User: The target is a DUF2188 domain-containing protein from Alphaproteobacteria: MDGSPTKSRYYVVYDDGAWMIQCDGENSEPYMYRNDAFRDAVALAHLDGRNGRLADVIVQSEDDLFRPGWDSTRDSYPPPLVPEH

The starting binder is a nanobody: QVQLQESGGGLVQPGGSLRLSCAASGLIELILRGSWYRQAPGKERELVATTGPYADSIQYADSVKGRFTISRDNAKNTVSLQMNSLKPEDTAVYYCNLRALSSRKFYQYWGQGTQVTVSS

Structure prediction before any mutation:
């Protein structure tokens, strides 16, 4: 790989009745709605992008699979509004 | 080490205006969300206004909509609350709450509170 330790990945996960942002083993405070957690996670990833780091946001879907939600190399900031879920 | 400095409270007549300010000293890379809460004597603390990283993240308590405006200045790490058309019912201690990111870690900070008194 490129040898860079700077790729940041933020997970939006559902655990124990709430949505959370998870990064580097650290959990955020809980969110009631996935979309709020997602949008905040994108703001975090965007900050890493301003600092020259690759970053993305991975979102847990209803089938418990994780899917790409936002990526600093491909997606615009701010992200388009998404339907509340 | 980050500390919050709240300012702008005081005594004002009904119908008057005040502007509260909450500035973080120290290194914060991003204020993710800034909020103002208030607590009147004998009552529970209540959310007054919040702002986030997006224009549509702004929310207000019904009791203050149209009178209060929350704003943020990311260059100064400051969140402000413009309070217009003040009523005696707005009398409370107002608390700033910041949720922030630094070095990919989540931090939450509370101010010490600033008194707002609206009385004739």
């Amino acid at each position: 790989m490129d040898g860079s330790p700077t790729k940041s990945r933020y997970y939006v996960v559902y655990d124990d009745g709430a949505w959370m942002i998870q990064c580097d083993g650290e959990n955020s405070e809980p969110y009631m709605y996935r979309n709020d957690a997602f949008r905040d996670a994108v703001a975090l990833a965007h900050l890493d992008g301003r600092n020259g780091r690759l970053a993305d946001v991975i979102v847990q879907s209803e089938d418990d699979l994780f899917r790409p939600g936002w990526d600093s190399t491909r997606d615009s900031y701010p992200p388009p509004l998404v339907p509340e879920h | 080490q980050v500390q919050l400095q709240e300012s702008g409270g005081g005594l004002v007549q009904p119908g008057g205006s005040l502007r509260l300010s909450c500035a973080a000293s120290g290194l914060i890379e991003l204020i993710l969300r800034g909020s103002w809460y208030r607590q009147a004597p004998g009552k529970e603390r209540e959310l007054v206004a919040t702002t986030g990283p997006y224009a549509d993240s702004i929310q207000y308590a019904d009791s203050v909509k149209g009178r209060f405006t929350i704003s943020r200045d990311n260059a100064k790490n400051t969140v402000s609350l413009q309070m217009n058309s003040l009523k005696p019912e707005d009398t409370a201690v107002y608390y700033c709450n910041l949720r922030a990111l630094s070095s990919r870690k989540f931090y939450q900070y509370w101010g010490q509170g600033t008194q707002v008194t609206v009385s004739s």

How does it sit on the target?

Expert: All structures and outcomes here are computed rather than measured, and numbering is sequential along each chain, with no antibody scheme.

In CDR1, Leu32 rests against the target's helical Asp40, while Arg33 forms a salt bridge with it. In CDR2, Pro53 touches target Ala43, and Asp56 pairs with target Arg39. Binder Tyr54 hydrogen-bonds to the backbone of target Arg39 and Ala43 and lies against Arg39, Tyr77, Pro78 and Pro79.

In CDR3, Leu101 meets target Leu44, Gln108 meets target Glu29, and Phe106 covers target Ile21, Asn27, Ser28 and Leu44. Binder Arg104 hydrogen-bonds to target Ser8 and pairs with Asp24, close to the target's positively charged Arg53.

User: With that as the baseline, what does Arg33Thr/Arg104Ser do to the binder's affinity?

Expert: It lowers predicted affinity. The mutant has no reliable pose, but both swaps remove a positive charge, so losing the salt bridges to target Asp40 and Asp24 is a plausible cause.

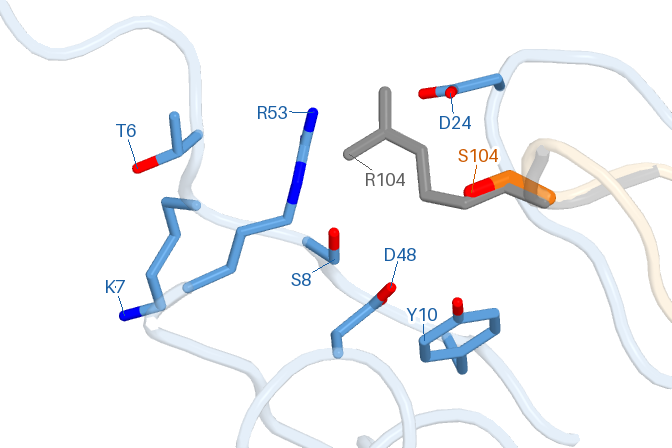
Arg104Ser, overlaid on the baseline pose near target Ser8, Asp24 and Asp48, with the old side chain gray, the new one orange and target residues blue. Only one of the repeated predictions is pictured each time, with dashes for its possible hydrogen bonds; a bond that most other predictions lack is treated as absent in the text.

User: Is Arg104Gln/Phe106His a help, a hindrance or neither?

Expert: A predicted hindrance, with the new contacts uncertain. Glutamine cannot keep the salt bridge to target Asp24, and histidine offers target Ile21 and Leu44 a smaller, more polar ring. Either could be responsible.

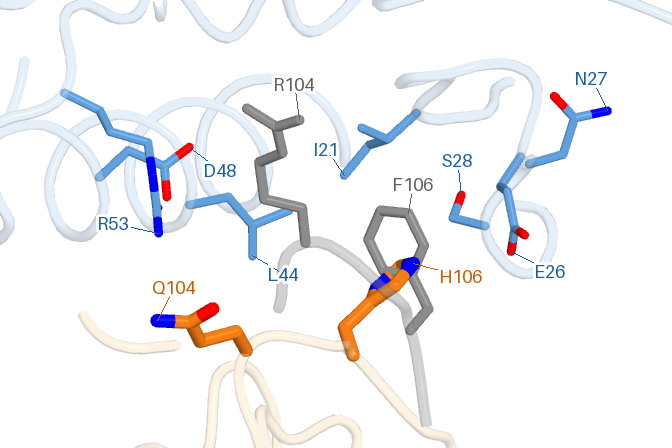
Arg104Gln/Phe106His near target Ile21, Asn27, Leu44 and Asp48.

User: Where does Tyr54Trp/Arg104Asn land relative to the baseline?

Expert: Below it in the predictions, without a dependable placement. Tryptophan may be too bulky for tyrosine's spot between target Arg39 and Tyr77, while asparagine lacks the reach and charge that served target Asp24.

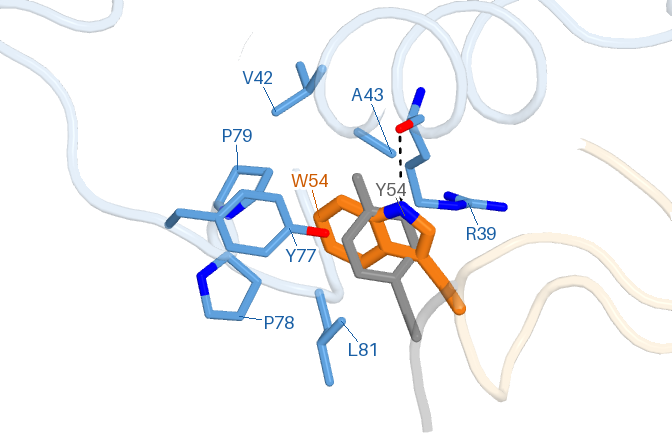
Tyr54Trp beside target Arg39, Ala43, Tyr77 and Pro79.

User: What does Leu30Ile/Phe106Trp do to affinity?

Expert: It is expected to lower it. Binder Leu30 only grazes target Ala43 and Leu47, whereas Phe106 is well engaged. The larger ring might crowd target Ile21 and Leu44, but the pose is unresolved and neither swap is isolated.

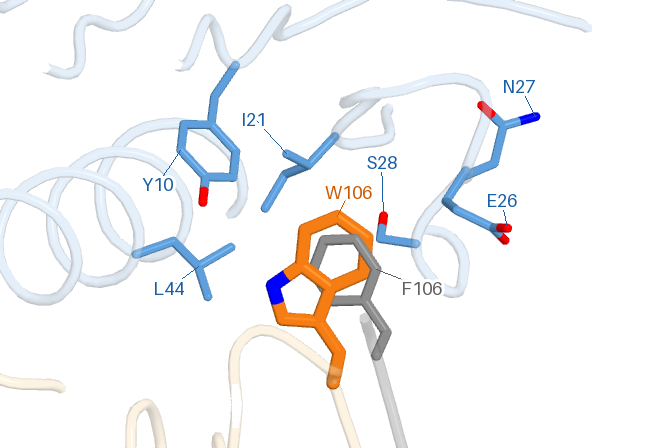
Phe106Trp among target Ile21, Asn27, Ser28 and Leu44.

User: What is your verdict on Tyr54Phe/Arg99Gln?

Expert: A hindrance, as modelled. Phenylalanine lacks the hydroxyl for bonding to the target backbone, and glutamine removes a charge that sits loosely near target Glu29 and Tyr31. With no trustworthy pose, the cause stays open.

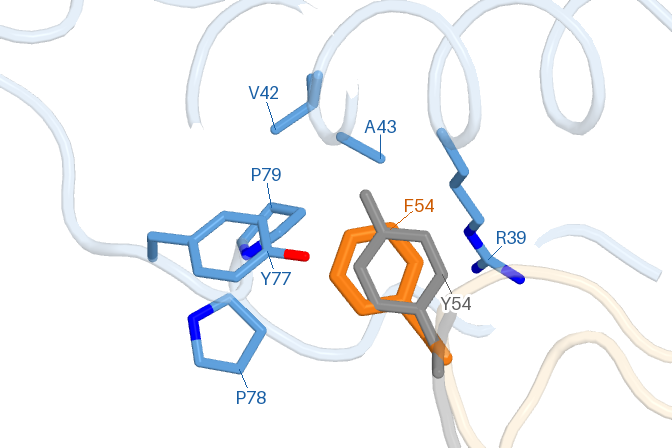
Tyr54Phe beside target Arg39, Ala43, Tyr77 and Pro78.

User: Where does Phe106Tyr land on its own?

Expert: Below the baseline in predicted binding, and its placement is uncertain. Only a hydroxyl is added, which suggests that the patch around target Ile21 and Leu44 accepts extra polarity or length poorly.

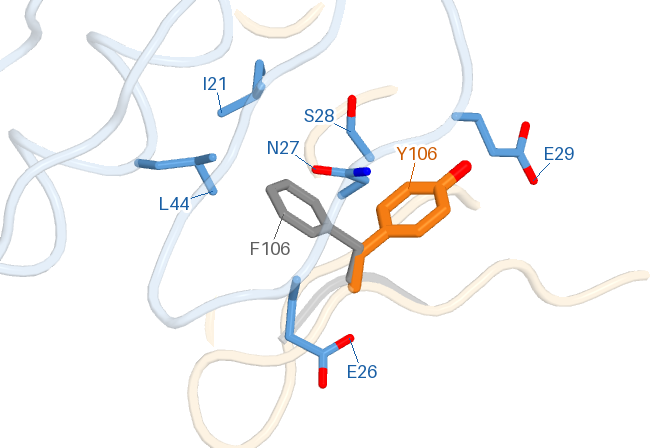
Phe106Tyr, overlaid on the baseline pose near target Ile21, Asn27, Ser28 and Leu44.

User: What does Pro53Val do to affinity?

Expert: It raises predicted affinity greatly, and this mutant becomes the baseline. Valine touches target Ala43 just as proline does. Elsewhere, binder Arg104 gains contact with target Cys23, while Tyr54 loses target Pro79 and its bond to the Ala43 backbone. These shifts hardly explain so large a gain. Perhaps releasing proline's backbone constraint lets CDR2 settle better.

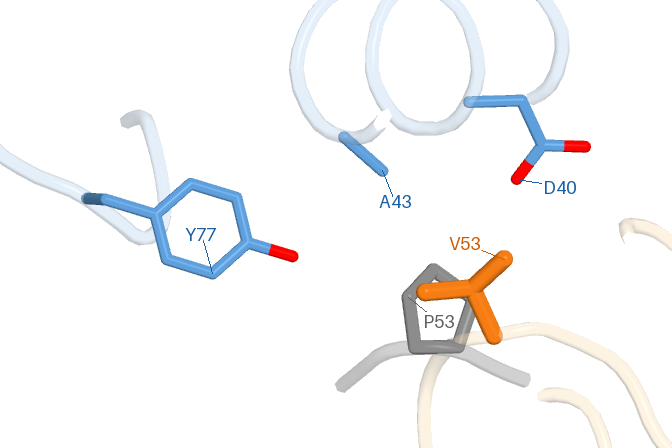
Pro53Val near target Asp40, Ala43 and Tyr77.

User: Does Leu30Phe/Arg99Pro help or hinder?

Expert: It hinders severely in the predictions, leaving no clear pose. In the baseline, binder Leu30 lies against target Ala43 and Leu44, and Arg99 against target Glu29. Phenylalanine may crowd the helix, and proline may distort CDR3.

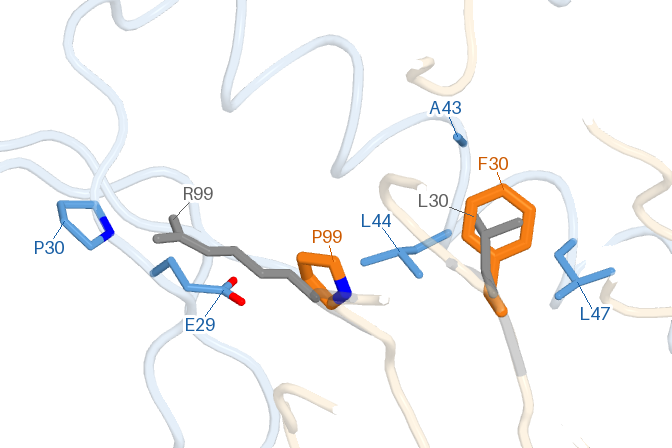
Leu30Phe/Arg99Pro near target Glu29, Ala43 and Leu44.

User: Where does Val53Ile/Arg104Lys land?

Expert: Below the baseline, as computed. Isoleucine keeps target Ala43 and adds Asp40. In this baseline, binder Arg104 bonds to target Ser8 and Tyr10, touches Cys23, and bridges both Asp24 and Asp48. Lysine retains all but Asp24. Arginine's broad charged group probably spans those acids better, though isoleucine may share the blame.

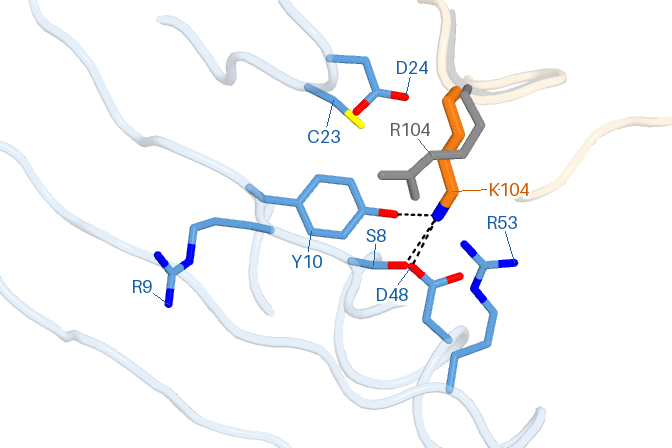
Arg104Lys among target Ser8, Tyr10, Asp24 and Asp48.

User: What does Leu30Val/Arg104Trp do to affinity?

Expert: It sharply lowers expected affinity, and no reliable pose emerges. Tryptophan cannot replace the salt bridges to target Asp24 and Asp48, and the shorter valine may fall away from target Ala43 and Leu44.

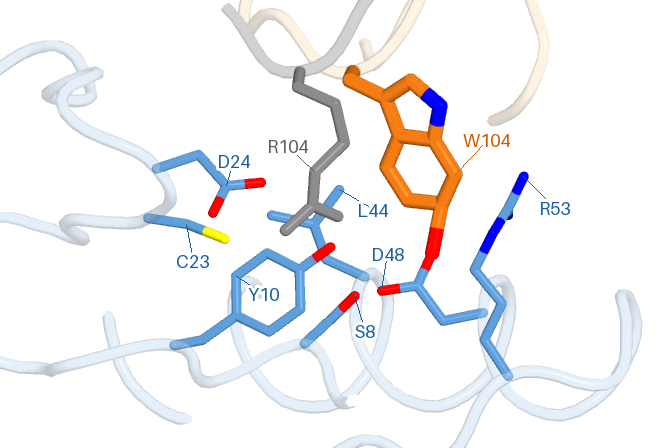
Arg104Trp among target Tyr10, Cys23, Asp24 and Asp48.

User: And your verdict on Tyr54Phe alone?

Expert: A predicted hindrance. The ring keeps target Arg39 and Tyr77 and adds Ala43, Pro78 and Pro79, but loses the hydrogen bond to the Arg39 backbone. Binder Arg104 also loses its bond to target Ser8 and its contact with Cys23. Here the extra packing apparently fails to cover those losses.

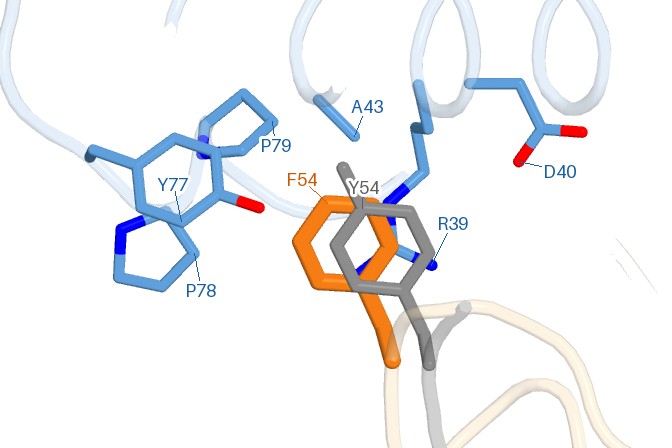
Tyr54Phe near target Arg39, Ala43, Tyr77, Pro78 and Pro79.

User: Where does Tyr54His/Gln108Thr land?

Expert: Below the baseline in modelled binding. Histidine still touches target Arg39 but gives up the backbone bond and Tyr77, and binder Val53 loses target Ala43. Neither residue at binder position 108 makes a lasting contact, so the smaller ring is the likelier cause.

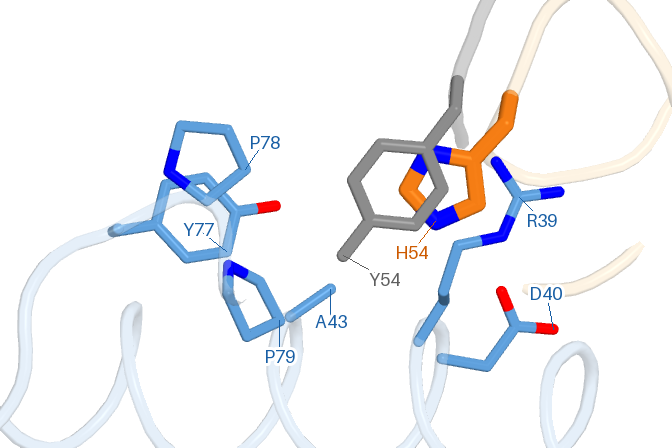
Tyr54His near target Arg39, Ala43 and Tyr77.

User: What does Asp56Glu/Leu101Arg do to affinity?

Expert: It raises predicted affinity, and both swaps enter the baseline. The longer glutamate keeps the salt bridge to target Arg39 and reaches Leu81. Arginine preserves contact with target Leu44 while bonding to Tyr10 and pairing with Asp48.

Binder Tyr54 regains target Pro79 and the Ala43 backbone bond, and binder Arg99 bonds to the backbone of target Pro30. Meanwhile, binder Arg104 loses its bond to target Tyr10, and both it and Phe106 lose target Cys23. Longer reach may help at either position.

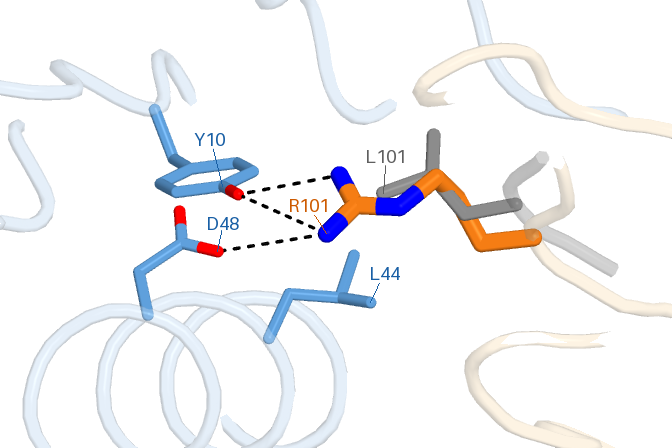
Leu101Arg beside target Tyr10, Leu44 and Asp48.

User: Is Leu32Asn/Lys105Tyr a help or a hindrance?

Expert: A major hindrance by prediction, with the pose unresolved. Asparagine replaces a nonpolar side chain resting on target Asp40 and Leu44, and tyrosine removes a positive charge beside target Glu26. Either loss could matter.

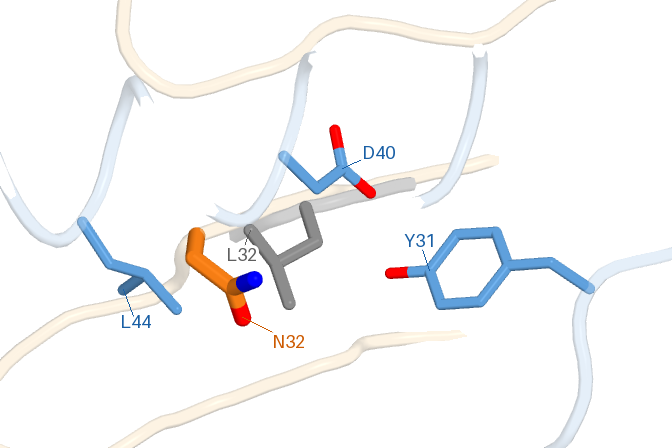
Leu32Asn near target Tyr31, Asp40 and Leu44.

User: Where does Leu32Arg/Arg33Phe land?

Expert: Far below the baseline in computed binding, with no dependable placement. Phenylalanine cannot keep the salt bridge to target Asp40. An arginine one position earlier apparently does not compensate, and it puts a charge where leucine meets target Leu44.

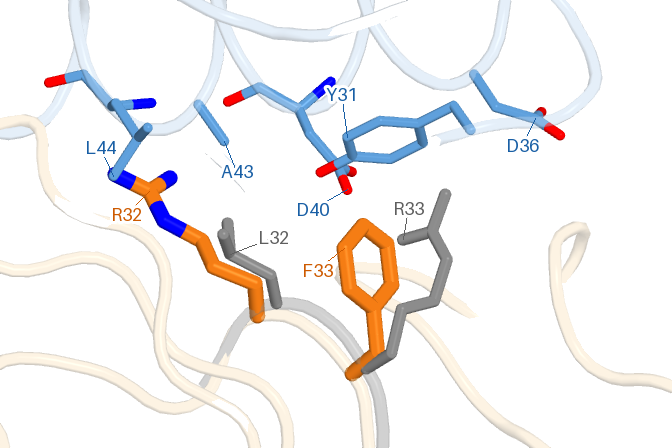
Leu32Arg/Arg33Phe, overlaid on the baseline pose near target Asp36, Asp40 and Leu44.

User: What does Tyr54Phe/Arg101Phe do to affinity?

Expert: It raises expected affinity, and both swaps are kept. Binder Phe101 gives up the hydrogen bond to target Tyr10 and the bridge to Asp48, instead nestling against Tyr10, Cys23 and Leu44. Binder Phe54 loses its backbone bonds but keeps its packing and adds target Ala43. Binder Arg104 recovers its bond to target Tyr10, and Arg33 gains one to the backbone of target Asp36.

Tyr54Phe alone fares worse on an earlier baseline, so Phe101 may drive the gain, but no mutant isolates it.

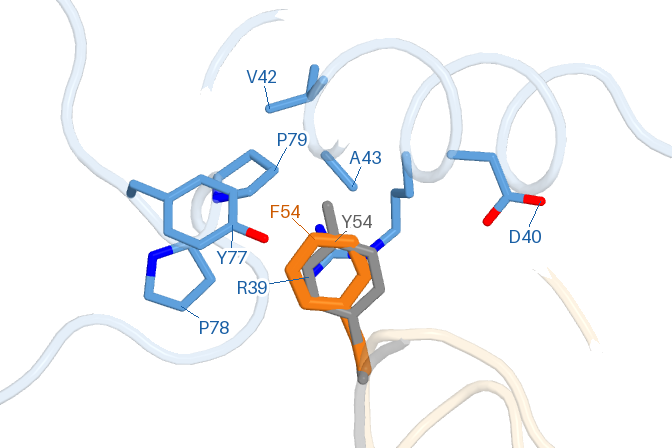
Tyr54Phe against target Arg39, Ala43, Tyr77, Pro78 and Pro79.

User: Which design is best overall, and what does this target want?

Expert: The best carries Pro53Val/Tyr54Phe/Asp56Glu/Leu101Phe. It is predicted to bind far better than the start, with a confidently modelled interface.

Its sequence is: QVQLQESGGGLVQPGGSLRLSCAASGLIELILRGSWYRQAPGKERELVATTGVFAESIQYADSVKGRFTISRDNAKNTVSLQMNSLKPEDTAVYYCNLRAFSSRKFYQYWGQGTQVTVSS

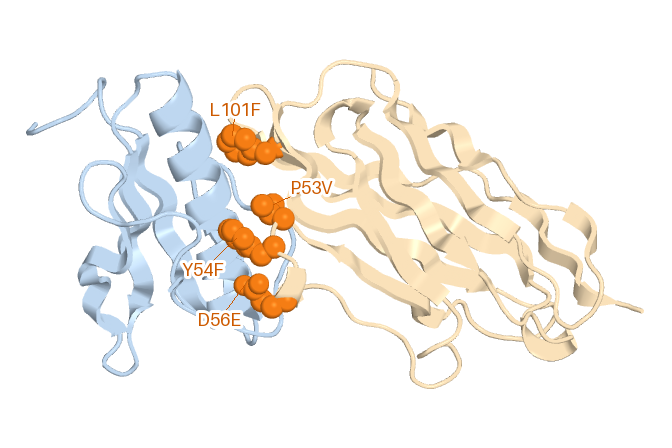
The final complex, with the target pale blue, the binder pale orange and side chains that differ from the start as orange spheres.

The predictions favor nonpolar packing flanked by matched charges. On the binder, that means leucines at 30 and 32 and valine at 53 along the target helix bearing Ala43 and Leu44, with valine the clearest single gain. Phenylalanine at 101 suits target Tyr10, Cys23 and Leu44, and another at 106 suits target Ile21 and its neighboring loop. Position 54 favors a six-membered aromatic ring against target Arg39 and Tyr77, with tyrosine preferred in the direct comparison and phenylalanine accepted alongside Phe101.

For charge, they favor binder Arg33 facing target Asp36 and Asp40, Arg104 spanning target Asp24 and Asp48, and an acid at 56 facing target Arg39.

They disfavor tyrosine at 106. On the weaker evidence of paired swaps, they also disfavor replacing Arg33, Arg104 or Leu30, placing polar residues at 32 or proline at 99, and using histidine or tryptophan at 54 or 106.